The starting design is an antibody Fv modelled against an anti-sigma factor antagonist from Pseudonocardiaceae.

Target sequence: MELVITADRSDDAVIVRAKGEVDLGTVAQLTSALDAACDEASPPLAVVADLGGVTFLASSGLSALVRAHERCEDAGTPLRVIVGNRAVLRGFEVTGLDKLLDIREGE

Starting design: VH: QVQLVQSGAEVKKPGASVKVSCKAFGYIFEYFLIHWVRQAPGQGLEWVGWILPITDRTNYAQKFQGRVTMTRDTSISTAYMELSRLRSDDTAVYYCARNLSRDPGSLELAYWGQGTMVTVSS VL: DIQMTQSPSSVSASVGDRVTIACRASQSISDGLNWYQQRPGKAPQLLIYAASSLHSGVPSRFSGSGSGTDFTLTINSLQPEDFATYYCQQPGIKQLTFGGGTKLEIK

Predicted structure:
């Protein structure tokens, strides 16, 4: 149950990449990285939460993304979420968060 | 060790509302779906909806849309289902149930409350 | 909505018999199908999830199989405590639906 977070910057975005499992024991790392990304990004930069390497996303991880969405909205910053598998995507769909968040499938 | 304890039986008249509670023990309440399922006397199981306490998001069966409201109070680890404009065919045992795992896409109903009988009669 | 047709609606069998209960979905189910046991006067209990996985504590005489639209629950060597009603359930994202139930009476 490890989570590895890396940060990156492009011309258009501050990127948070997550690999591994997001649950109650690991979610603090994701929350901290998303907070830092939202603080760094200012329009026109977007924040990208790249969950393409995430194999399991518990409800605590969904809560972290809702928090990040609210922070980015307050700052006027677009947030995009990239998912890498059907099981993670299903969690967003079941909860209806795919209608709140800009969810994109990665390859 | 997971336990769901529901409020007691209710007798209501047609047109009234009922609010059933479901108090959770033995796990972190916020992170698991709570489903509501009812069963009329001698009948099968009928899904009413679910709530995810951490996000306060809900999904209701189409049949109950507009009549059911699901809420929670995370400070006391309790979920609620309120059904309005009651009719005699709403007479049923109402169960709460928790999904199996922290995966919010997990929709099997693994742990059940004891049920709350709601009787609607004139 | 995916409709679940469960058959038979009732069955009588003797202790030691093998009983098979069928559940048919109106559309293909990719997420698997769940089975519940309900003893008289009790809340339902999860028996099988994802079509064939036994929930913790369920005796090995229970088994599930099937995919797509056709699913079965099998009880090998029926015991007196298996007197109950059995329900299938499809775990649809939008709407969860149960089969109509199969009442198993032990002679």
């Amino acid at each position: 149950m490890e989570l590895v977070i890396t940060a990156d910057r492009s011309d258009d975005a501050v990127i948070v990449r997550a690999k591994g499992e997001v649950d109650l024991g690991t979610v603090a790392q994701l929350t901290s990285a998303l907070d830092a990304a939202c603080d760094e990004a200012s329009p026109p930069l977007a924040v990208v939460a790249d969950l393409g390497g995430v194999t399991f996303l518990a409800s605590s991880g969904l809560s972290a993304l809702v928090r990040a969405h609210e922070r980015c909205e307050d700052a006027g910053t677009p947030l995009r979420v990239i998912v890498g598998n059907r099981a993670v995507l299903r969690g967003f769909e079941v909860t209806g968060l795919d209608k709140l968040l800009d969810i994109r499938e990665g390859e | 060790q997971v336990q769901l304890v529901q409020s007691g039986a209710e007798v209501k008249k047609p047109g009234a509302s009922v609010k059933v509670s479901c108090k959770a023990f033995g796990y972190i309440f916020e992170y698991f779906l709570i489903h509501w399922v009812r069963q009329a006397p001698g009948q099968g199981l009928e899904w009413v909806g679910w709530i995810l306490p951490i996000t306060d998001r809900t999904n209701y069966a189409q049949k109950f849309q507009g009549r059911v409201t699901m809420t929670r109070d995370t400070s006391i680890s309790t979920a609620y289902m309120e059904l309005s404009r009651l009719r005699s065919d709403d007479t049923a045992v109402y169960y709460c149930a928790r999904n199996l795992s922290r995966d919010p896409g997990s929709l099997e109903l693994a742990y059940w409350g004891q049920g709350t009988m709601v009787t609607v009669s004139s | 909505d995916i409709q679940m047709t469960q058959s038979p609606s009732s069955v009588s069998a003797s202790v030691g018999d093998r009983v098979t209960i069928a559940c048919r979905a109106s559309q293909s189910i990719s997420d698997g199908l769940n089975w519940y046991q309900q003893r008289p006067g009790k809340a339902p209990q999860l028996l099988i999830y994802a079509a064939s996985s036994l929930h913790s504590g369920v005796p090995s005489r229970f088994s599930g199989s099937g995919s797509g639209t056709d699913f079965t629950l099998t009880i090998n060597s029926l015991q007196p405590e298996d007197f109950a009603t059995y329900y299938c359930q499809q775990p649809g994202i939008k709407q969860l639906t149960f089969g109509g139930g199969t009442k198993l009476e032990i002679k």

HC and LC mark the binder's heavy and light chains, each numbered sequentially. The HC loops cover the target helices around S59 and V94, with CDR-H3 reaching both, while the LC lies against target R90 and E93. All structures and binding outcomes here are computed predictions, not measurements. Each variant is compared with the parent sequence, the best design so far.

## Variant 1

Problem: HC Y31 touches target L24, S59 and S60; HC P104 meets target A58, L62 and G91; HC L107 meets target V94. If Y31->R, P104->A and L107->F were the only differences, would binding remain the same?

Solution: No, predicted binding falls sharply. No reliable pose emerges, and the loss cannot be assigned to any one substitution.

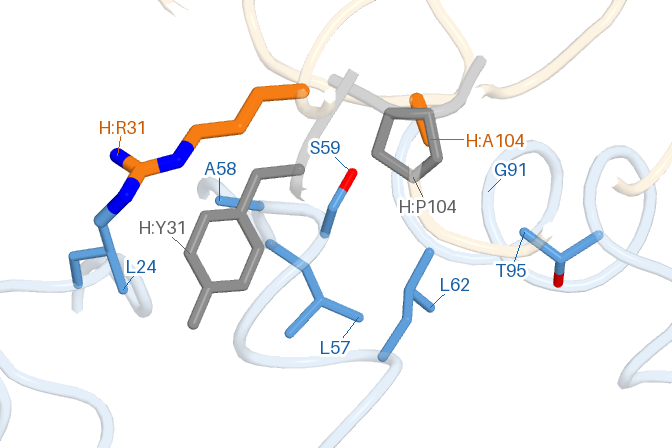
HC P104->A and Y31->R near target L24, S59 and L62, with old side chains gray, new ones orange and target residues blue. In every panel, a dashed line is a polar contact in that particular model; the text goes by what most predictions agree on, which may be fewer bonds.

## Variant 2

Problem: HC P104, in CDR-H3, nestles against target A58, L62 and G91. True or false: P104->Y would cost some binding.

Solution: True, much of the predicted binding is lost. The pose is uncertain, but tyrosine is probably too bulky to fit between the helices.

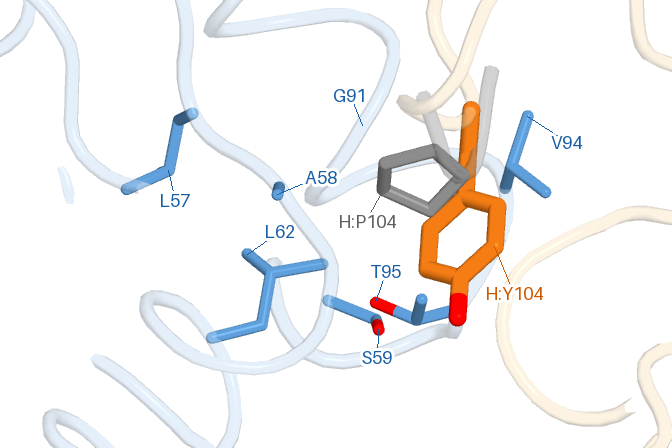
HC P104->Y near target A58, L62 and G91.

## Variant 3

Problem: The backbone of LC P91, in CDR-L3, hydrogen-bonds to target R90. Can you tell whether P91->E improves affinity?

Solution: No, predicted affinity drops, leaving no dependable pose. Glutamate could pair with arginine, but proline may be needed to hold the backbone in position.

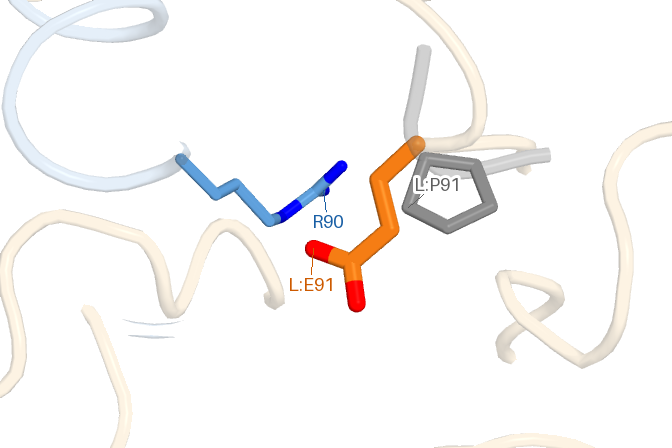
LC P91->E beside target R90.

## Variant 4

Problem: In CDR-H2, HC W50 covers target V94 and T95, and HC L52 touches target S59; LC P91 bonds to target R90. With W50->D, L52->T and P91->E, is binding tightened or loosened?

Solution: Greatly loosened, by prediction, and the contacts are unresolved. P91->E is unfavorable alone, and removing two hydrophobic side chains plausibly adds to the cost.

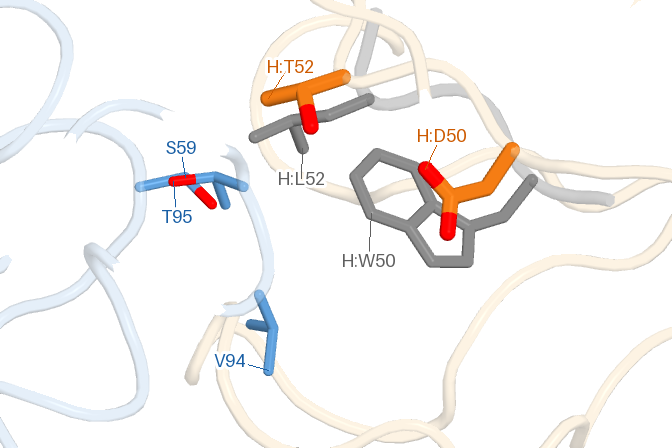
HC L52->T and W50->D near target S59, V94 and T95.

## Variant 5

Problem: HC L52 touches target S59, the HC R102 backbone hydrogen-bonds to that serine, and LC I93 meets target E93 and V94. Would binding remain the same after L52->D, R102->A and I93->T?

Solution: No, it is predicted to decrease steeply. With three substitutions and no trustworthy pose, the cause stays open.

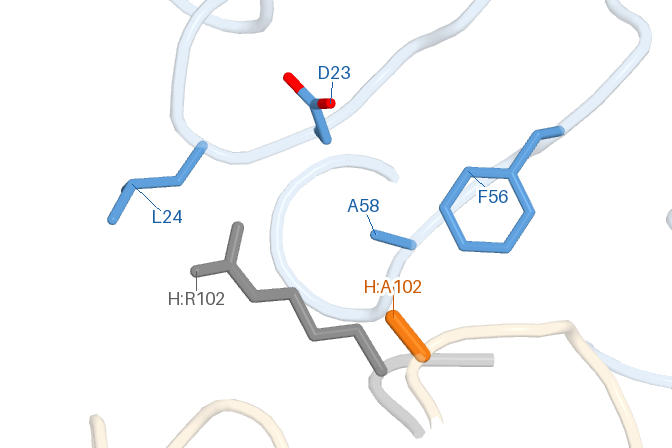
HC R102->A, overlaid on the parent's pose, near target D23, F56 and A58.

## Variant 6

Problem: LC S30, in CDR-L1, only grazes target R86. True or false: S30->D would cost some binding.

Solution: True, predicted binding is reduced, and the binder cannot be placed reliably. An acid near arginine looks attractive, so the contacts do not explain this result.

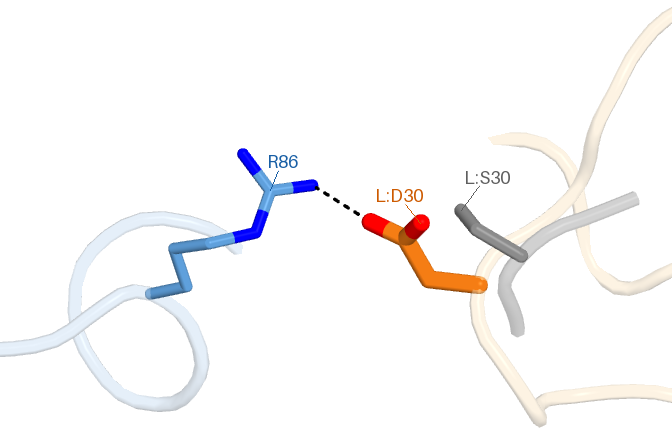
LC S30->D beside target R86.

## Variant 7

Problem: HC P104 rests against target A58, L62 and G91. Would you say that P104->S improves affinity?

Solution: No, computed affinity drops a long way, with no settled pose. Serine probably lacks both the nonpolar surface and the rigidity of proline.

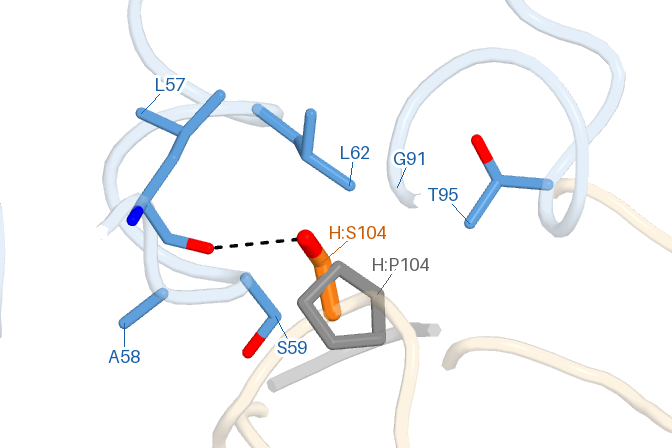
HC P104->S near target A58, L62 and G91.

## Variant 8

Problem: HC T55, in CDR-H2, makes no consistent contact with the target. With T55->L, is binding tightened or loosened?

Solution: Greatly tightened, by prediction. Leucine reaches target S63 and V66, probably burying helix surface that the shorter, polar threonine leaves exposed. This variant becomes the parent sequence.

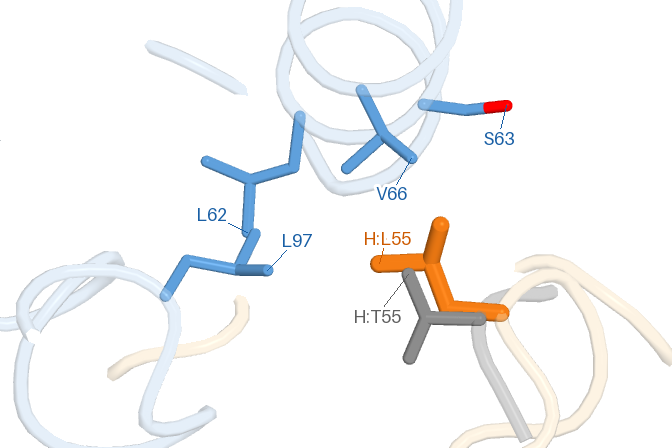
HC T55->L near target L62, S63 and V66.

## Variant 9

Problem: LC I93, in CDR-L3, leans on target E93 and V94. If I93->V were the only difference, would binding remain the same?

Solution: Yes, predicted binding is about the same. Valine keeps both contacts and adds target R90, while HC R102 gains a salt bridge to target E21. The missing methyl group seems dispensable, but the parent sequence stands.

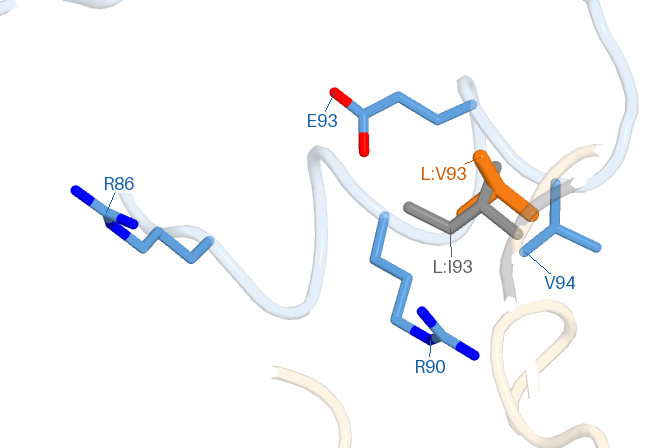
LC I93->V near target R90, E93 and V94.

## Variant 10

Problem: HC P104 now contacts target A58 and L62. True or false: P104->A alone would cost some binding.

Solution: True, modelled binding weakens. Alanine merely brushes target S59, L62, G91, V94 and T95, and HC W50 loses target T95. Proline's ring apparently fills this space better.

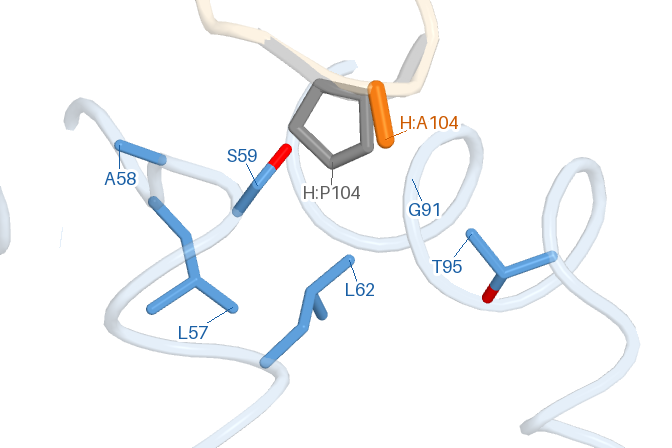
HC P104->A near target A58, L62 and T95.

## Variant 11

Problem: HC W50 spans target V94 and T95. Can you tell whether W50->V improves affinity?

Solution: No, predicted affinity drops. Valine keeps only V94. HC L52 and L55 gain contacts with target T95 and L62 respectively, and HC N59 bonds to the target V94 backbone. However, hydrogen bonds from HC R57 to target T95 and from LC P91 to target R90 disappear, as does the contact of LC I93 with target E93. The large ring may support the surrounding interface.

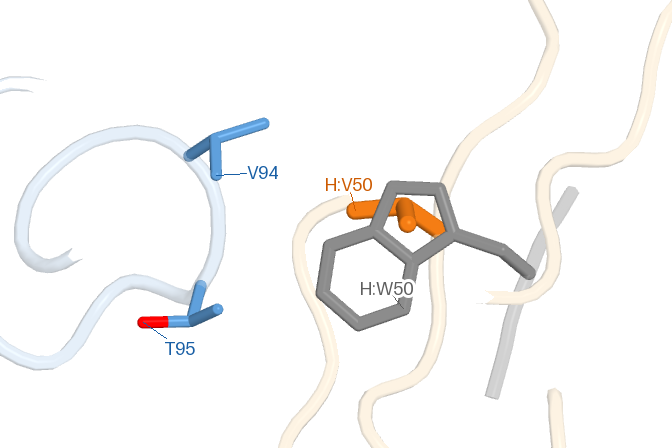
HC W50->V beside target V94 and T95.

## Variant 12

Problem: HC L55 touches target S63 and V66, while HC R102 and LC D31 form salt bridges with target D23 and R90 respectively. With L55->R, R102->H and D31->S, is binding tightened or loosened?

Solution: Much loosened, in the prediction, with no credible pose. Losing the leucine contact or the R90 pairing could matter, but neither is isolated here.

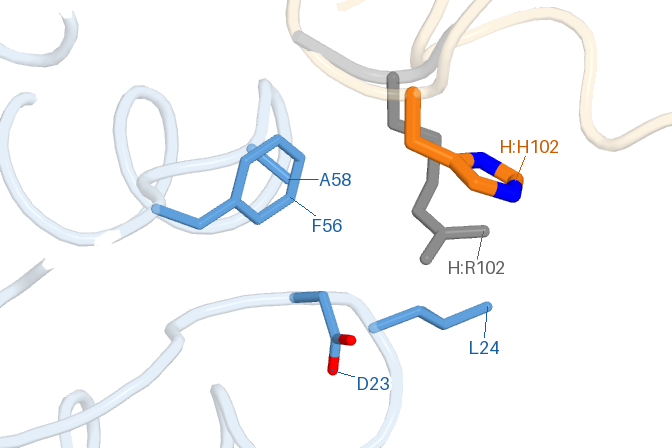
HC R102->H, overlaid on the parent's pose, near target D23, F56 and A58.

## Variant 13

Problem: HC R102, in CDR-H3, pairs with target D23. If R102->D were the only difference, would binding remain the same?

Solution: No, it is predicted to increase. The salt bridge gives way to a backbone-to-backbone hydrogen bond with target S59. Arginine makes that bond in the starting design, so aspartate may simply favor a loop shape that restores it. This variant becomes the parent sequence.

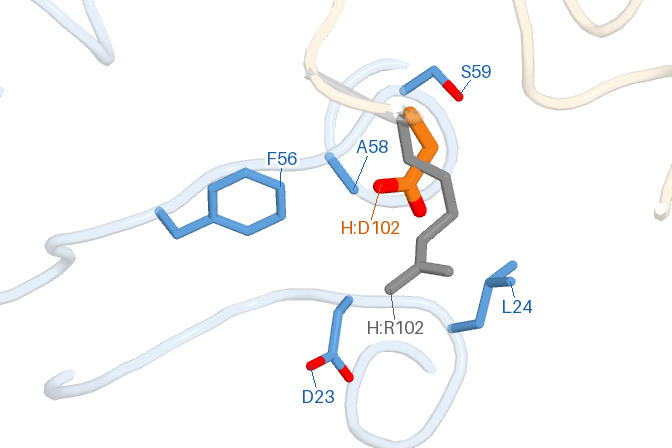
HC R102->D near target D23, A58 and S59.

## Variant 14

Problem: HC I54 touches target S63, HC L55 target S63 and V66, and LC I93 target E93 and V94. True or false: I54->L, L55->V and I93->V together would cost some binding.

Solution: True, and the predicted loss is large. HC L54 and LC V93 keep their contacts, but HC V55 retains only target V66. HC L52 loses target S59 and HC R57 its bond to target T95, although HC I28 and D102 gain target L24 and A58 respectively. Since I93->V alone is about neutral in an earlier parent, the HC pair is the likelier cause.

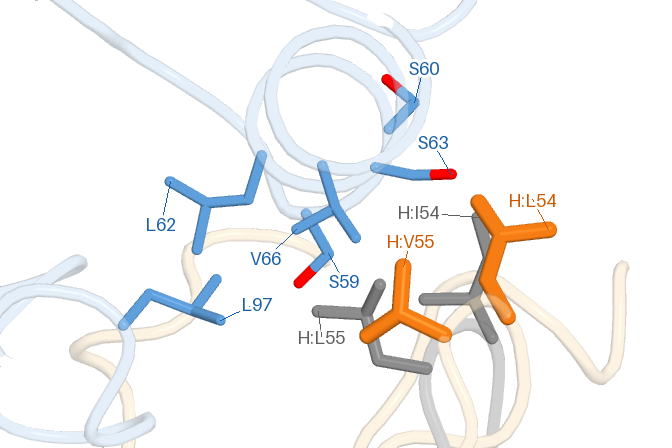
HC L55->V and I54->L near target S59, S63 and V66.

## Variant 15

Problem: In CDR-H1, HC I28 skims target L24, while HC Y31 contacts target L24 and S60 and bonds through its backbone to target S59. HC R57, in CDR-H2, touches target L97 and bonds to the target T95 backbone. Would you say that I28->V, Y31->L and R57->I improve affinity?

Solution: Yes, predicted affinity improves. HC V28 and L31 preserve the old contacts, and HC I57 lies against target T95 and L97 without the hydrogen bond. HC L55 gains target L62, and HC D102 target A58. Closer nonpolar contact may explain the gain, though no single substitution can be credited. All three are kept.

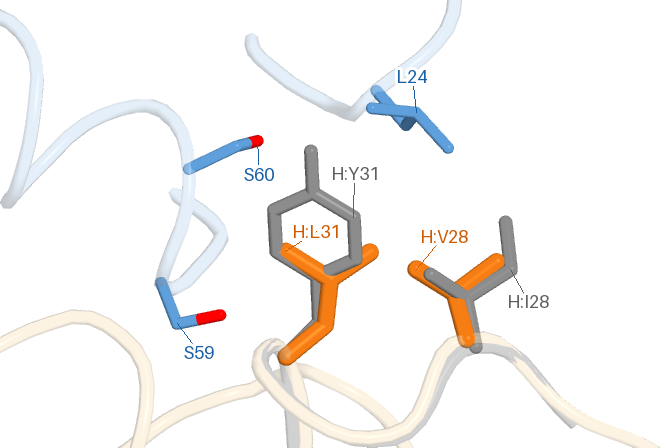
HC Y31->L and I28->V near target L24, S59 and S60.

## What the predictions favor

The best design carries HC I28->V, Y31->L, T55->L, R57->I and R102->D, and is predicted to bind far better than the start.

Final design: VH: QVQLVQSGAEVKKPGASVKVSCKAFGYVFELFLIHWVRQAPGQGLEWVGWILPILDITNYAQKFQGRVTMTRDTSISTAYMELSRLRSDDTAVYYCARNLSDDPGSLELAYWGQGTMVTVSS VL: DIQMTQSPSSVSASVGDRVTIACRASQSISDGLNWYQQRPGKAPQLLIYAASSLHSGVPSRFSGSGSGTDFTLTINSLQPEDFATYYCQQPGIKQLTFGGGTKLEIK

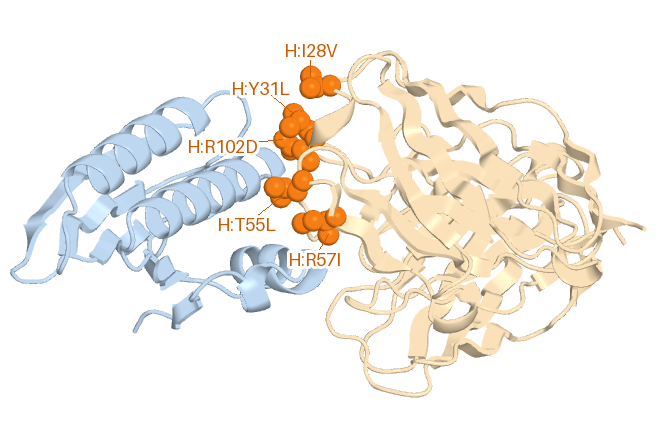
The final complex, with the target pale blue, the binder pale orange and side chains that differ from the start as orange spheres.

The predictions favor nonpolar coverage of both target helices. The clearest preferences are leucine at HC 55 against target L62, S63 and V66, proline at HC 104 between target L62 and G91, and tryptophan at HC 50 over target V94. HC L31 and I57 suit the edges, at target L24 and L97, though they are supported only as part of a group. LC 93 accepts isoleucine or valine.

The polar anchors are target S59, held by the backbones of HC L31 and D102, and target R90, held by LC D31 and the backbones of LC P91 and HC G105. Aspartate is favored over arginine at HC 102, even at the price of a salt bridge.

The predictions disfavor tyrosine, serine or alanine at HC 104, shrinking HC W50 to valine, and placing acids at LC 30 or 91 merely because a target arginine is nearby.